# Nanobody replacements against an ABM domain-containing protein

The target is an ABM domain-containing protein from a Dehalococcoidia bacterium.

Target sequence: MPTTLWRLKVAADKQAEFERLTSQLVRDVAENEPESIFEYRRGVEDPLTYVLFLSFDDEQAFQRYSTADYHTGASGQIMECLAEAPVPDELERF

Starting nanobody, numbered sequentially like the target: QVQLVESGGGLVQAGGSLRLSCAASGLTSSNDVRGWFRQAPGKEREFVAAIFFNGFTYYADSVKGRFTISRDNSKNTQYLQMNSLKPEDTAVYYCAAIPPFTFSFRENTAYWGQGTQVTVSS

Computed backbone of the complex, before any changes:
Amino acid sequence: MPTTLWRLKVAADKQAEFERLTSQLVRDVAENEPESIFEYRRGVEDPLTYVLFLSFDDEQAFQRYSTADYHTGASGQIMECLAEAPVPDELERF
Amino acid sequence: QVQLVESGGGLVQAGGSLRLSCAASGLTSSNDVRGWFRQAPGKEREFVAAIFFNGFTYYADSVKGRFTISRDNSKNTQYLQMNSLKPEDTAVYYCAAIPPFTFSFRENTAYWGQGTQVTVSS
């Protein structure tokens, strides 16, 4: 079960665009991979800090997501909104 | 069809430098991450460096300050400048292209080159 937490820092002038793009991506993932968990949260103390928690049912689901047009089309635009490189932490179920 | 081809590996003395190149074809570059990984004999493949399309970089602690990743998007090519080389840097070096937000320390979501040998003699 592929599971990753992404920490993101968004550029102040890109926050509205980031939230628009990520909200659409969440809907697209829910439609295409209904067994997945794919959720963003915004920091309370620093609202330009976000986390993405993603977890897919198996490696095949993760591979479909990783190469899907709805993901690759949105992800480049989302990258343009970041102030720094996103930071992953790979996780496992306990 | 995606192809990644490394070049620039070889034998070098400790303290020396090498520059690796990786030419990519069949990729659109608008939403990818370019990376270098390495595998020493008897060890698992490990992350070395990554560069995002927009220029952000990420380095393994073991190479930070000595290695520099770069990319030339007009040539669809990425580079790894390796300075102050140590015998511990001896490995086969692989370039990779990775969709954004699918980057992991595992190799299951990347396109890979065939590897280039780097040997650092003491």

All structures and outcomes here are a model's predictions, and none has been tested experimentally.

## The CDR loops and the target's helices

What does Ser29Arg, in the binder's CDR1, do to the starting design? It makes the nanobody more likely to bind, by the model, and this variant becomes the current lead. The starting design cannot be placed reliably on the target, whereas the variant docks with Arg29 against target Thr72. Arginine's longer reach may help, though there is no dependable earlier pose for comparison.

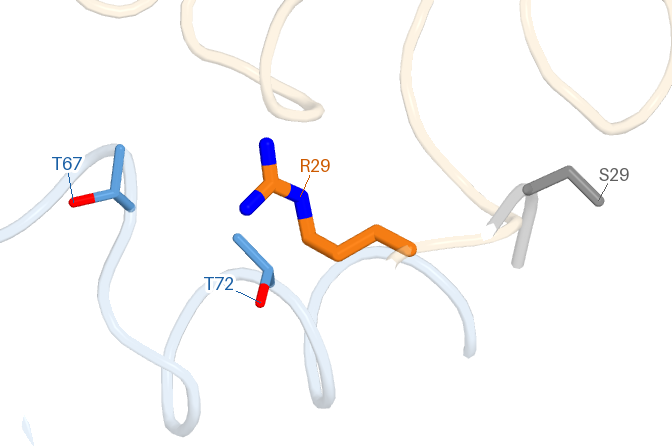
Ser29Arg near target Thr67 and Thr72 (blue), with the old side chain (gray) overlaid on the pose of the new one (orange). In every panel, a dashed line is a polar contact in that particular model; some don't hold up in repeat predictions, and the text doesn't count them.

How does Phe101Ser in CDR3 fare? It is predicted to weaken binding, so Phe101 stays. The phenyl ring sits among target Trp6, Ser75, Ile78, Met79 and Pro86, a mostly hydrophobic group. With a small, polar serine there, the model no longer finds a convincing pose, which suggests that the ring anchors the loop.

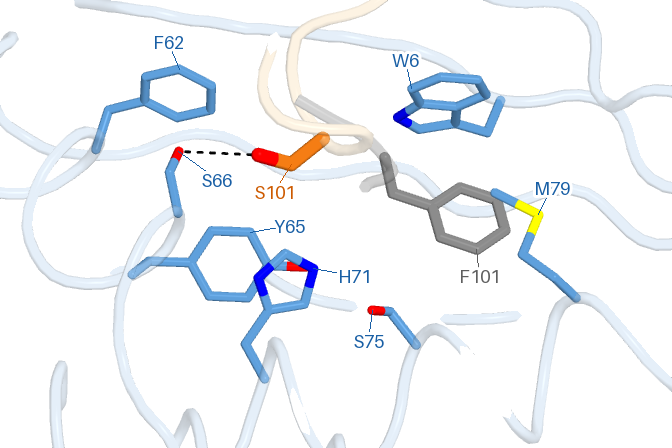
Phe101Ser with nearby target residues, including Trp6, Ser75 and Met79.

What follows from Glu107Tyr, farther along CDR3? The replacement is computed to be favorable and is kept. Glu107 has no stable partner on the target, while the tyrosine lies against target Pro2, Glu59 and Phe62. It probably helps both by covering nonpolar surface and by removing a negative charge near Glu59. Elsewhere, binder Ser104 and Phe105 gain hydrogen bonds to target Glu90, while binder Tyr58 loses one to the backbone of target Pro86.

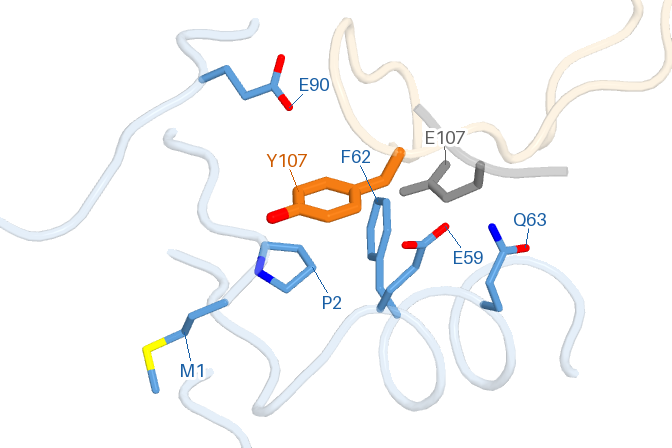
Glu107Tyr among target residues including Pro2, Glu59, Phe62 and Glu90.

## The Met79 patch and the Phe62 helix

What happens with Phe52Trp in CDR2? It is predicted to strengthen binding and joins the current lead. Both rings touch target Met79 and Pro86, but the indole reaches target Trp6 in place of Ala85, and binder Phe56 regains contact with Met79. The broader ring plausibly covers this hydrophobic patch more fully.

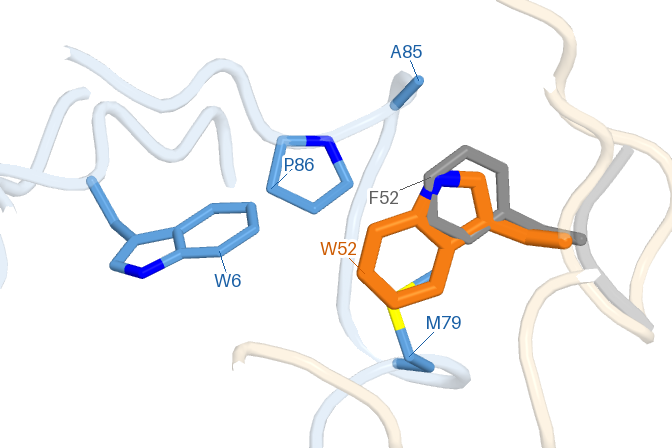
Phe52Trp beside target Trp6, Met79, Ala85 and Pro86.

How do Phe53Gly in CDR2 and Phe101Leu, Ser104Trp and Tyr107Leu in CDR3 fare together? The variant is far less likely to bind, by the model, and is discarded. Gly53 gives up the ring's contacts with target Gly76 and Met79, and Leu107 loses the tyrosine's hold on target Met1, Pro2, Glu59 and Phe62. Trp104 trades a hydrogen bond to target Glu90 for contact with Pro88, while Leu101 keeps its target neighbors except Leu8. Lost aromatic surface is a likely cause, but this trial cannot assign blame to any one replacement.

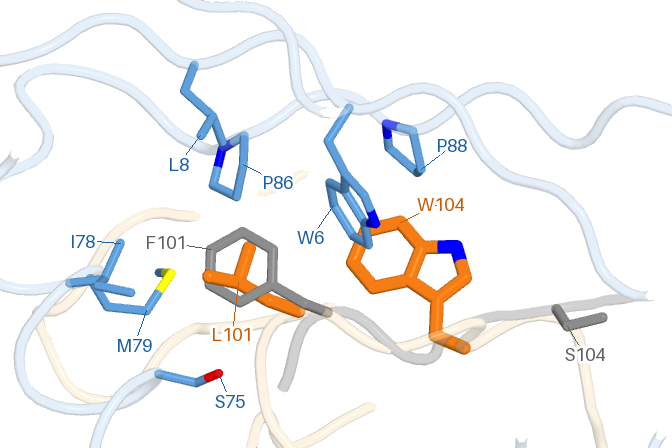
Phe101Leu and Ser104Trp with target residues including Trp6, Leu8, Met79 and Pro88.

What is the effect of Tyr58Arg in CDR2? It is computed to be favorable and is carried forward. Tyr58 makes no lasting contact in the current lead, whereas arginine reaches target Ala85. Binder Trp52 also shifts from target Trp6 to Ala85. A flexible, positive side chain may suit this acidic target, although Arg58 forms no salt bridge.

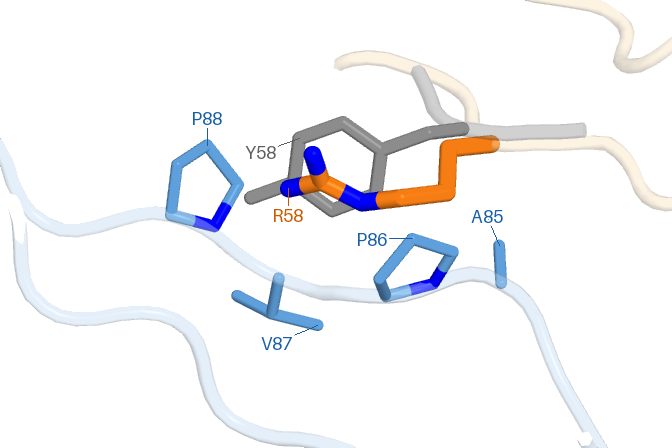
Tyr58Arg alongside target Ala85, Pro86, Val87 and Pro88.

What comes of Thr102Ser in CDR3? Binding is predicted to strengthen, and the current lead takes the serine. It keeps the contact with target Ser66 and adds Phe62, while the backbone of binder Phe101 gains a hydrogen bond to target Tyr65. Removing threonine's methyl group may let the loop settle closer to the helix.

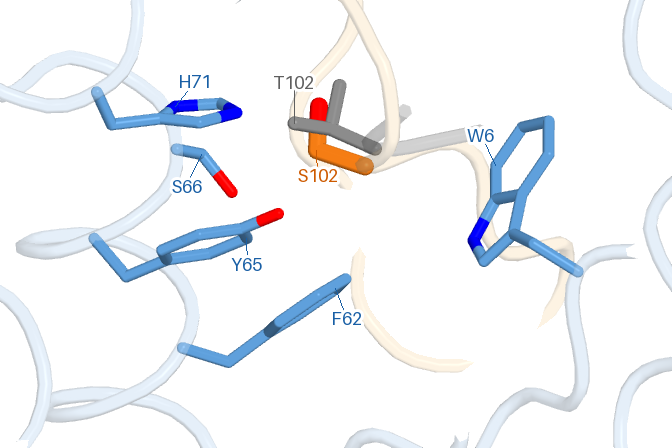
Thr102Ser with target residues including Phe62, Tyr65 and Ser66.

And Ser102Asn at the same position? This replacement is computed to be strongly unfavorable, so serine remains. Asparagine still touches target Phe62 and Ser66, but the hydrogen bonds from binder Phe101 to target Tyr65 and from binder Tyr107 to target Met1 disappear. Since serine outperforms both threonine and asparagine, room here seems limited, and extra bulk may displace the rest of the loop.

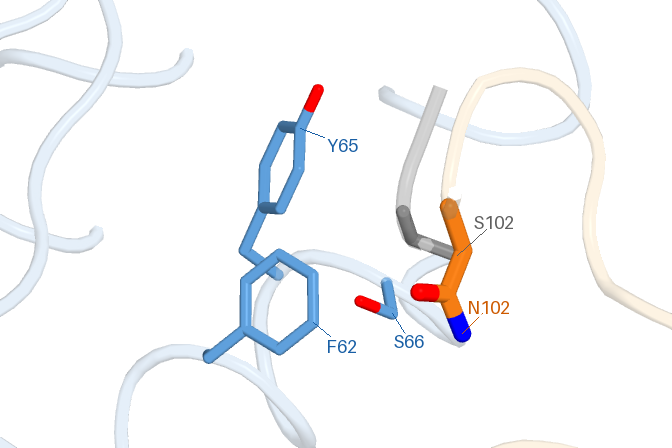
Ser102Asn next to target Phe62, Tyr65 and Ser66.

## The target segment from Met79 to Glu90

How does the design respond to Phe56His in CDR2? It is less likely to bind, by the model, and Phe56 is retained. The phenyl ring spans target Met79 and the loop from Leu82 to Ala85. Histidine stays on that loop and hydrogen-bonds to the Leu82 backbone, but loses the packing against Met79 and Leu82. The new bond apparently does not repay the lost nonpolar contact.

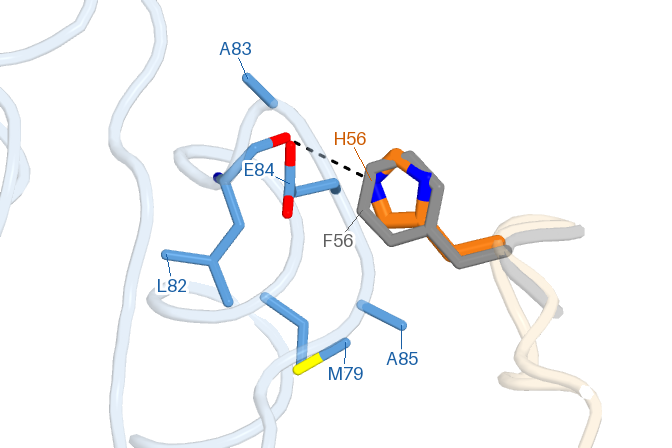
Phe56His with target Met79, Leu82, Ala83, Glu84 and Ala85.

What does Phe105Ser do in CDR3? Predicted binding is essentially unchanged, and the current lead keeps Phe105. Either residue hydrogen-bonds to target Glu90 through its own backbone, an interaction that needs no ring. Serine adds a side-chain bond to Glu90 without evident benefit, perhaps because water competes for it.

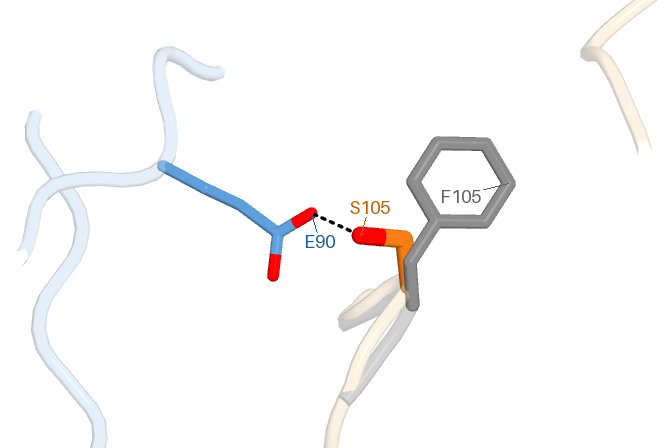
Phe105Ser beside target Glu90.

Back in CDR2, how does Trp52His compare? It is predicted to weaken binding and is dropped. Histidine still meets target Met79 and Pro86 but no longer reaches Ala85. A smaller, more polar ring probably covers these nonpolar residues less well.

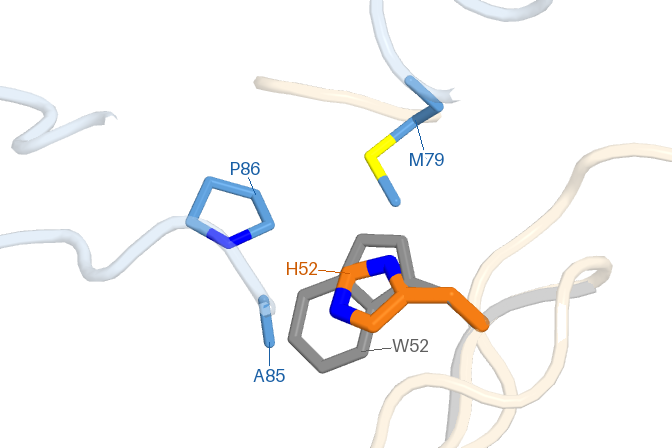
Trp52His facing target Met79, Ala85 and Pro86.

What about Trp52Ile? The computed effect is strongly unfavorable, and Trp52 stays. Isoleucine touches target Met79 and Ala85 but loses Pro86. Binder Arg29 and Asn31 also let go of target Thr72, and binder Phe53 leaves target Gly76. With tryptophan ahead of phenylalanine, histidine and isoleucine, the position seems to reward a broad, flat ring more than hydrophobicity alone.

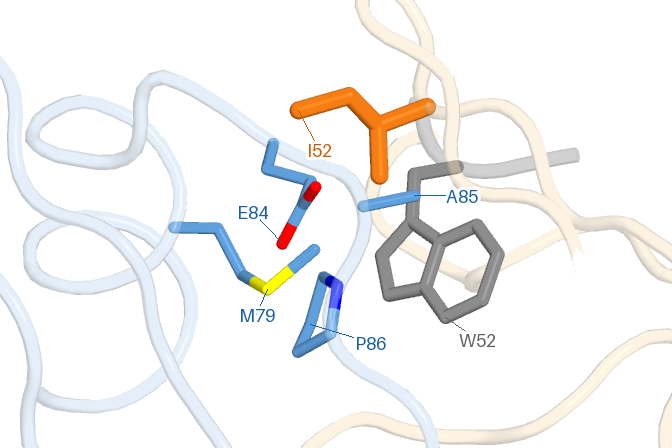
Trp52Ile near target Met79, Glu84, Ala85 and Pro86.

## The Gly76 helix and the Glu90 strand

What results from combining Asn31Lys in CDR1, Arg58Tyr in CDR2, and Phe105Leu and Tyr107Met in CDR3? The set is predicted to weaken binding greatly, and none of it is kept. Lys31 exchanges a hydrogen bond to the backbone of target Thr72 for contact with Gly76. Tyr58 only grazes target Val87, where arginine rests against both Ala85 and Val87. Met107 keeps target Pro2, Glu59 and Phe62 but loses Met1 and the hydrogen bond there, while Leu105 preserves the backbone bond to target Glu90. Undoing Tyr58Arg may contribute, but the individual effects cannot be separated.

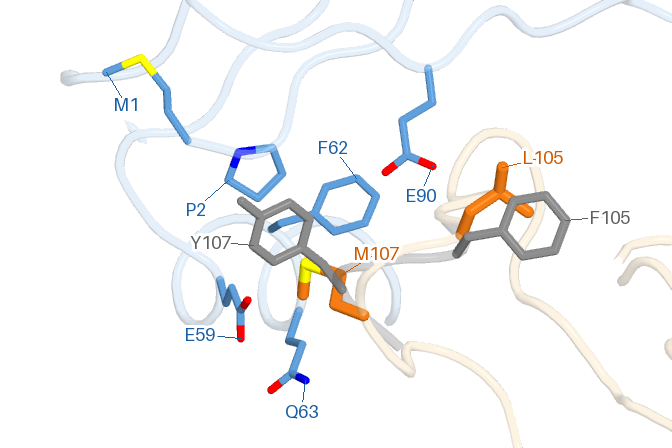
Tyr107Met and Phe105Leu with target residues including Met1, Pro2, Glu59, Phe62 and Glu90.

What results from Asn31Asp in CDR1 with Ile98Gly, Phe105Ser and Asn108Ser in CDR3? This variant is more likely to bind, by the model, and becomes the current lead. Asp31 touches target Gly76, and binder Arg29 takes over from Asn31 in hydrogen-bonding to the backbone of target Thr72. Position 98 has no persistent target contact before or after. Ser105 rests against target Glu90 and Ser108 merely brushes target Gln63, each without the earlier backbone hydrogen bond. These contacts do not explain the gain, and Phe105Ser alone is about neutral.

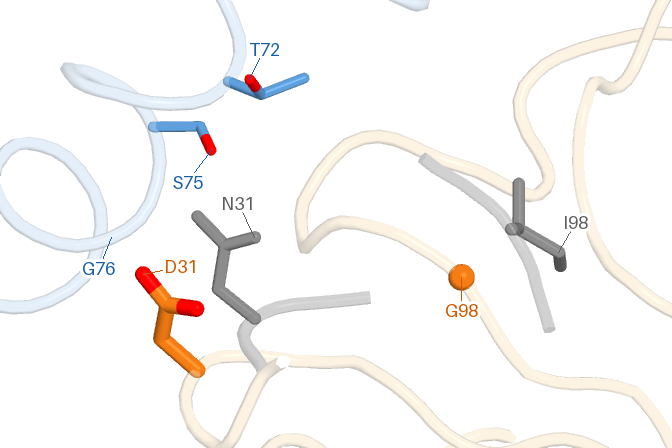
Asn31Asp and Ile98Gly with target Thr72, Ser75 and Gly76.

How does Arg58Phe in CDR2 turn out? It is computed to be highly unfavorable, so Arg58 remains. Arginine now lies along target Val87 and Pro88, while phenylalanine reaches only Val87. Binder Arg106 also loses its salt bridge to target Glu90. As in the comparison with tyrosine, a long, positive side chain appears to suit this strand better than a rigid ring.

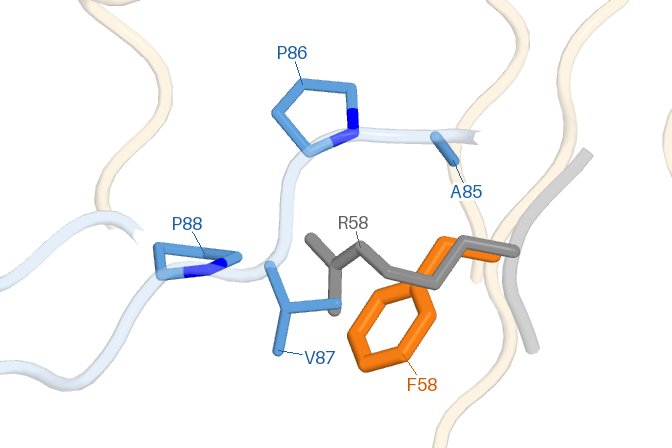
Arg58Phe alongside target Ala85, Pro86, Val87 and Pro88.

What is the effect of Phe53Leu, also in CDR2? Binding is predicted to weaken, and the replacement is set aside. Phe53 covers target Gly76, Met79 and Glu80, whereas leucine finds no stable contact, and binder Asp31 loses Gly76 too. Glycine leaves an open spot on a helix surface, which a flat ring probably reaches better than a shorter, branched chain.

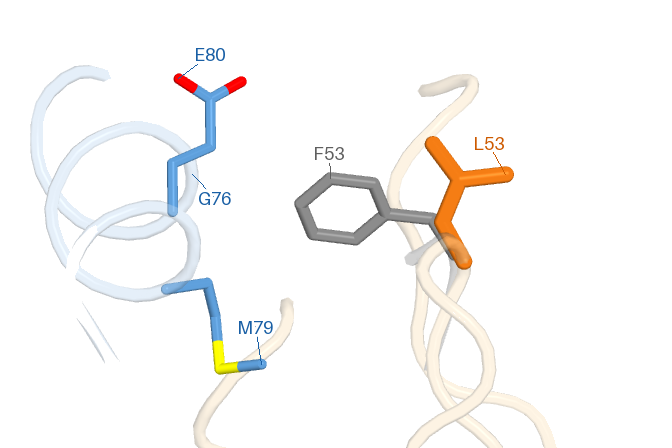
Phe53Leu facing target Gly76, Met79 and Glu80.

## The whole interface

The best design carries Ser29Arg, Asn31Asp, Phe52Trp, Tyr58Arg, Ile98Gly, Thr102Ser, Phe105Ser, Glu107Tyr and Asn108Ser. By the model, it is far more likely to bind than the starting nanobody, and its interface is predicted with confidence.

Its sequence: QVQLVESGGGLVQAGGSLRLSCAASGLTRSDDVRGWFRQAPGKEREFVAAIWFNGFTRYADSVKGRFTISRDNSKNTQYLQMNSLKPEDTAVYYCAAGPPFSFSSRYSTAYWGQGTQVTVSS

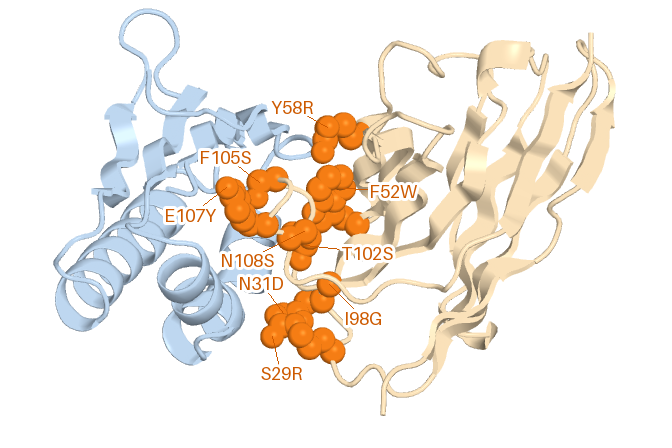
The final complex, with the target pale blue, the binder pale orange and the side chains that differ from the start as orange spheres.

The predictions favor a cluster of binder aromatics around target Met79. Phe101 reaches toward target Trp6 and Ile78, Trp52 covers target Ala85 and Pro86, Phe53 lies over target Gly76, and Phe56 follows the target loop from Leu82 to Ala85. Around this core, they favor Tyr107 against target Pro2 and Phe62, a small serine at binder position 102, and arginines at 29 and 58 reaching target Thr72 and the Val87 strand. Binder Arg106, never varied, forms salt bridges with target Glu90 and Glu92, while position 105 tolerates losing its ring.

The predictions disfavor smaller or more polar side chains in the aromatic cluster, even when a hydrogen bond is gained. They also argue against branched aliphatic residues at binder positions 52 and 53, a ring at 58, extra bulk at 102, and glutamate at 107, close to target Glu59.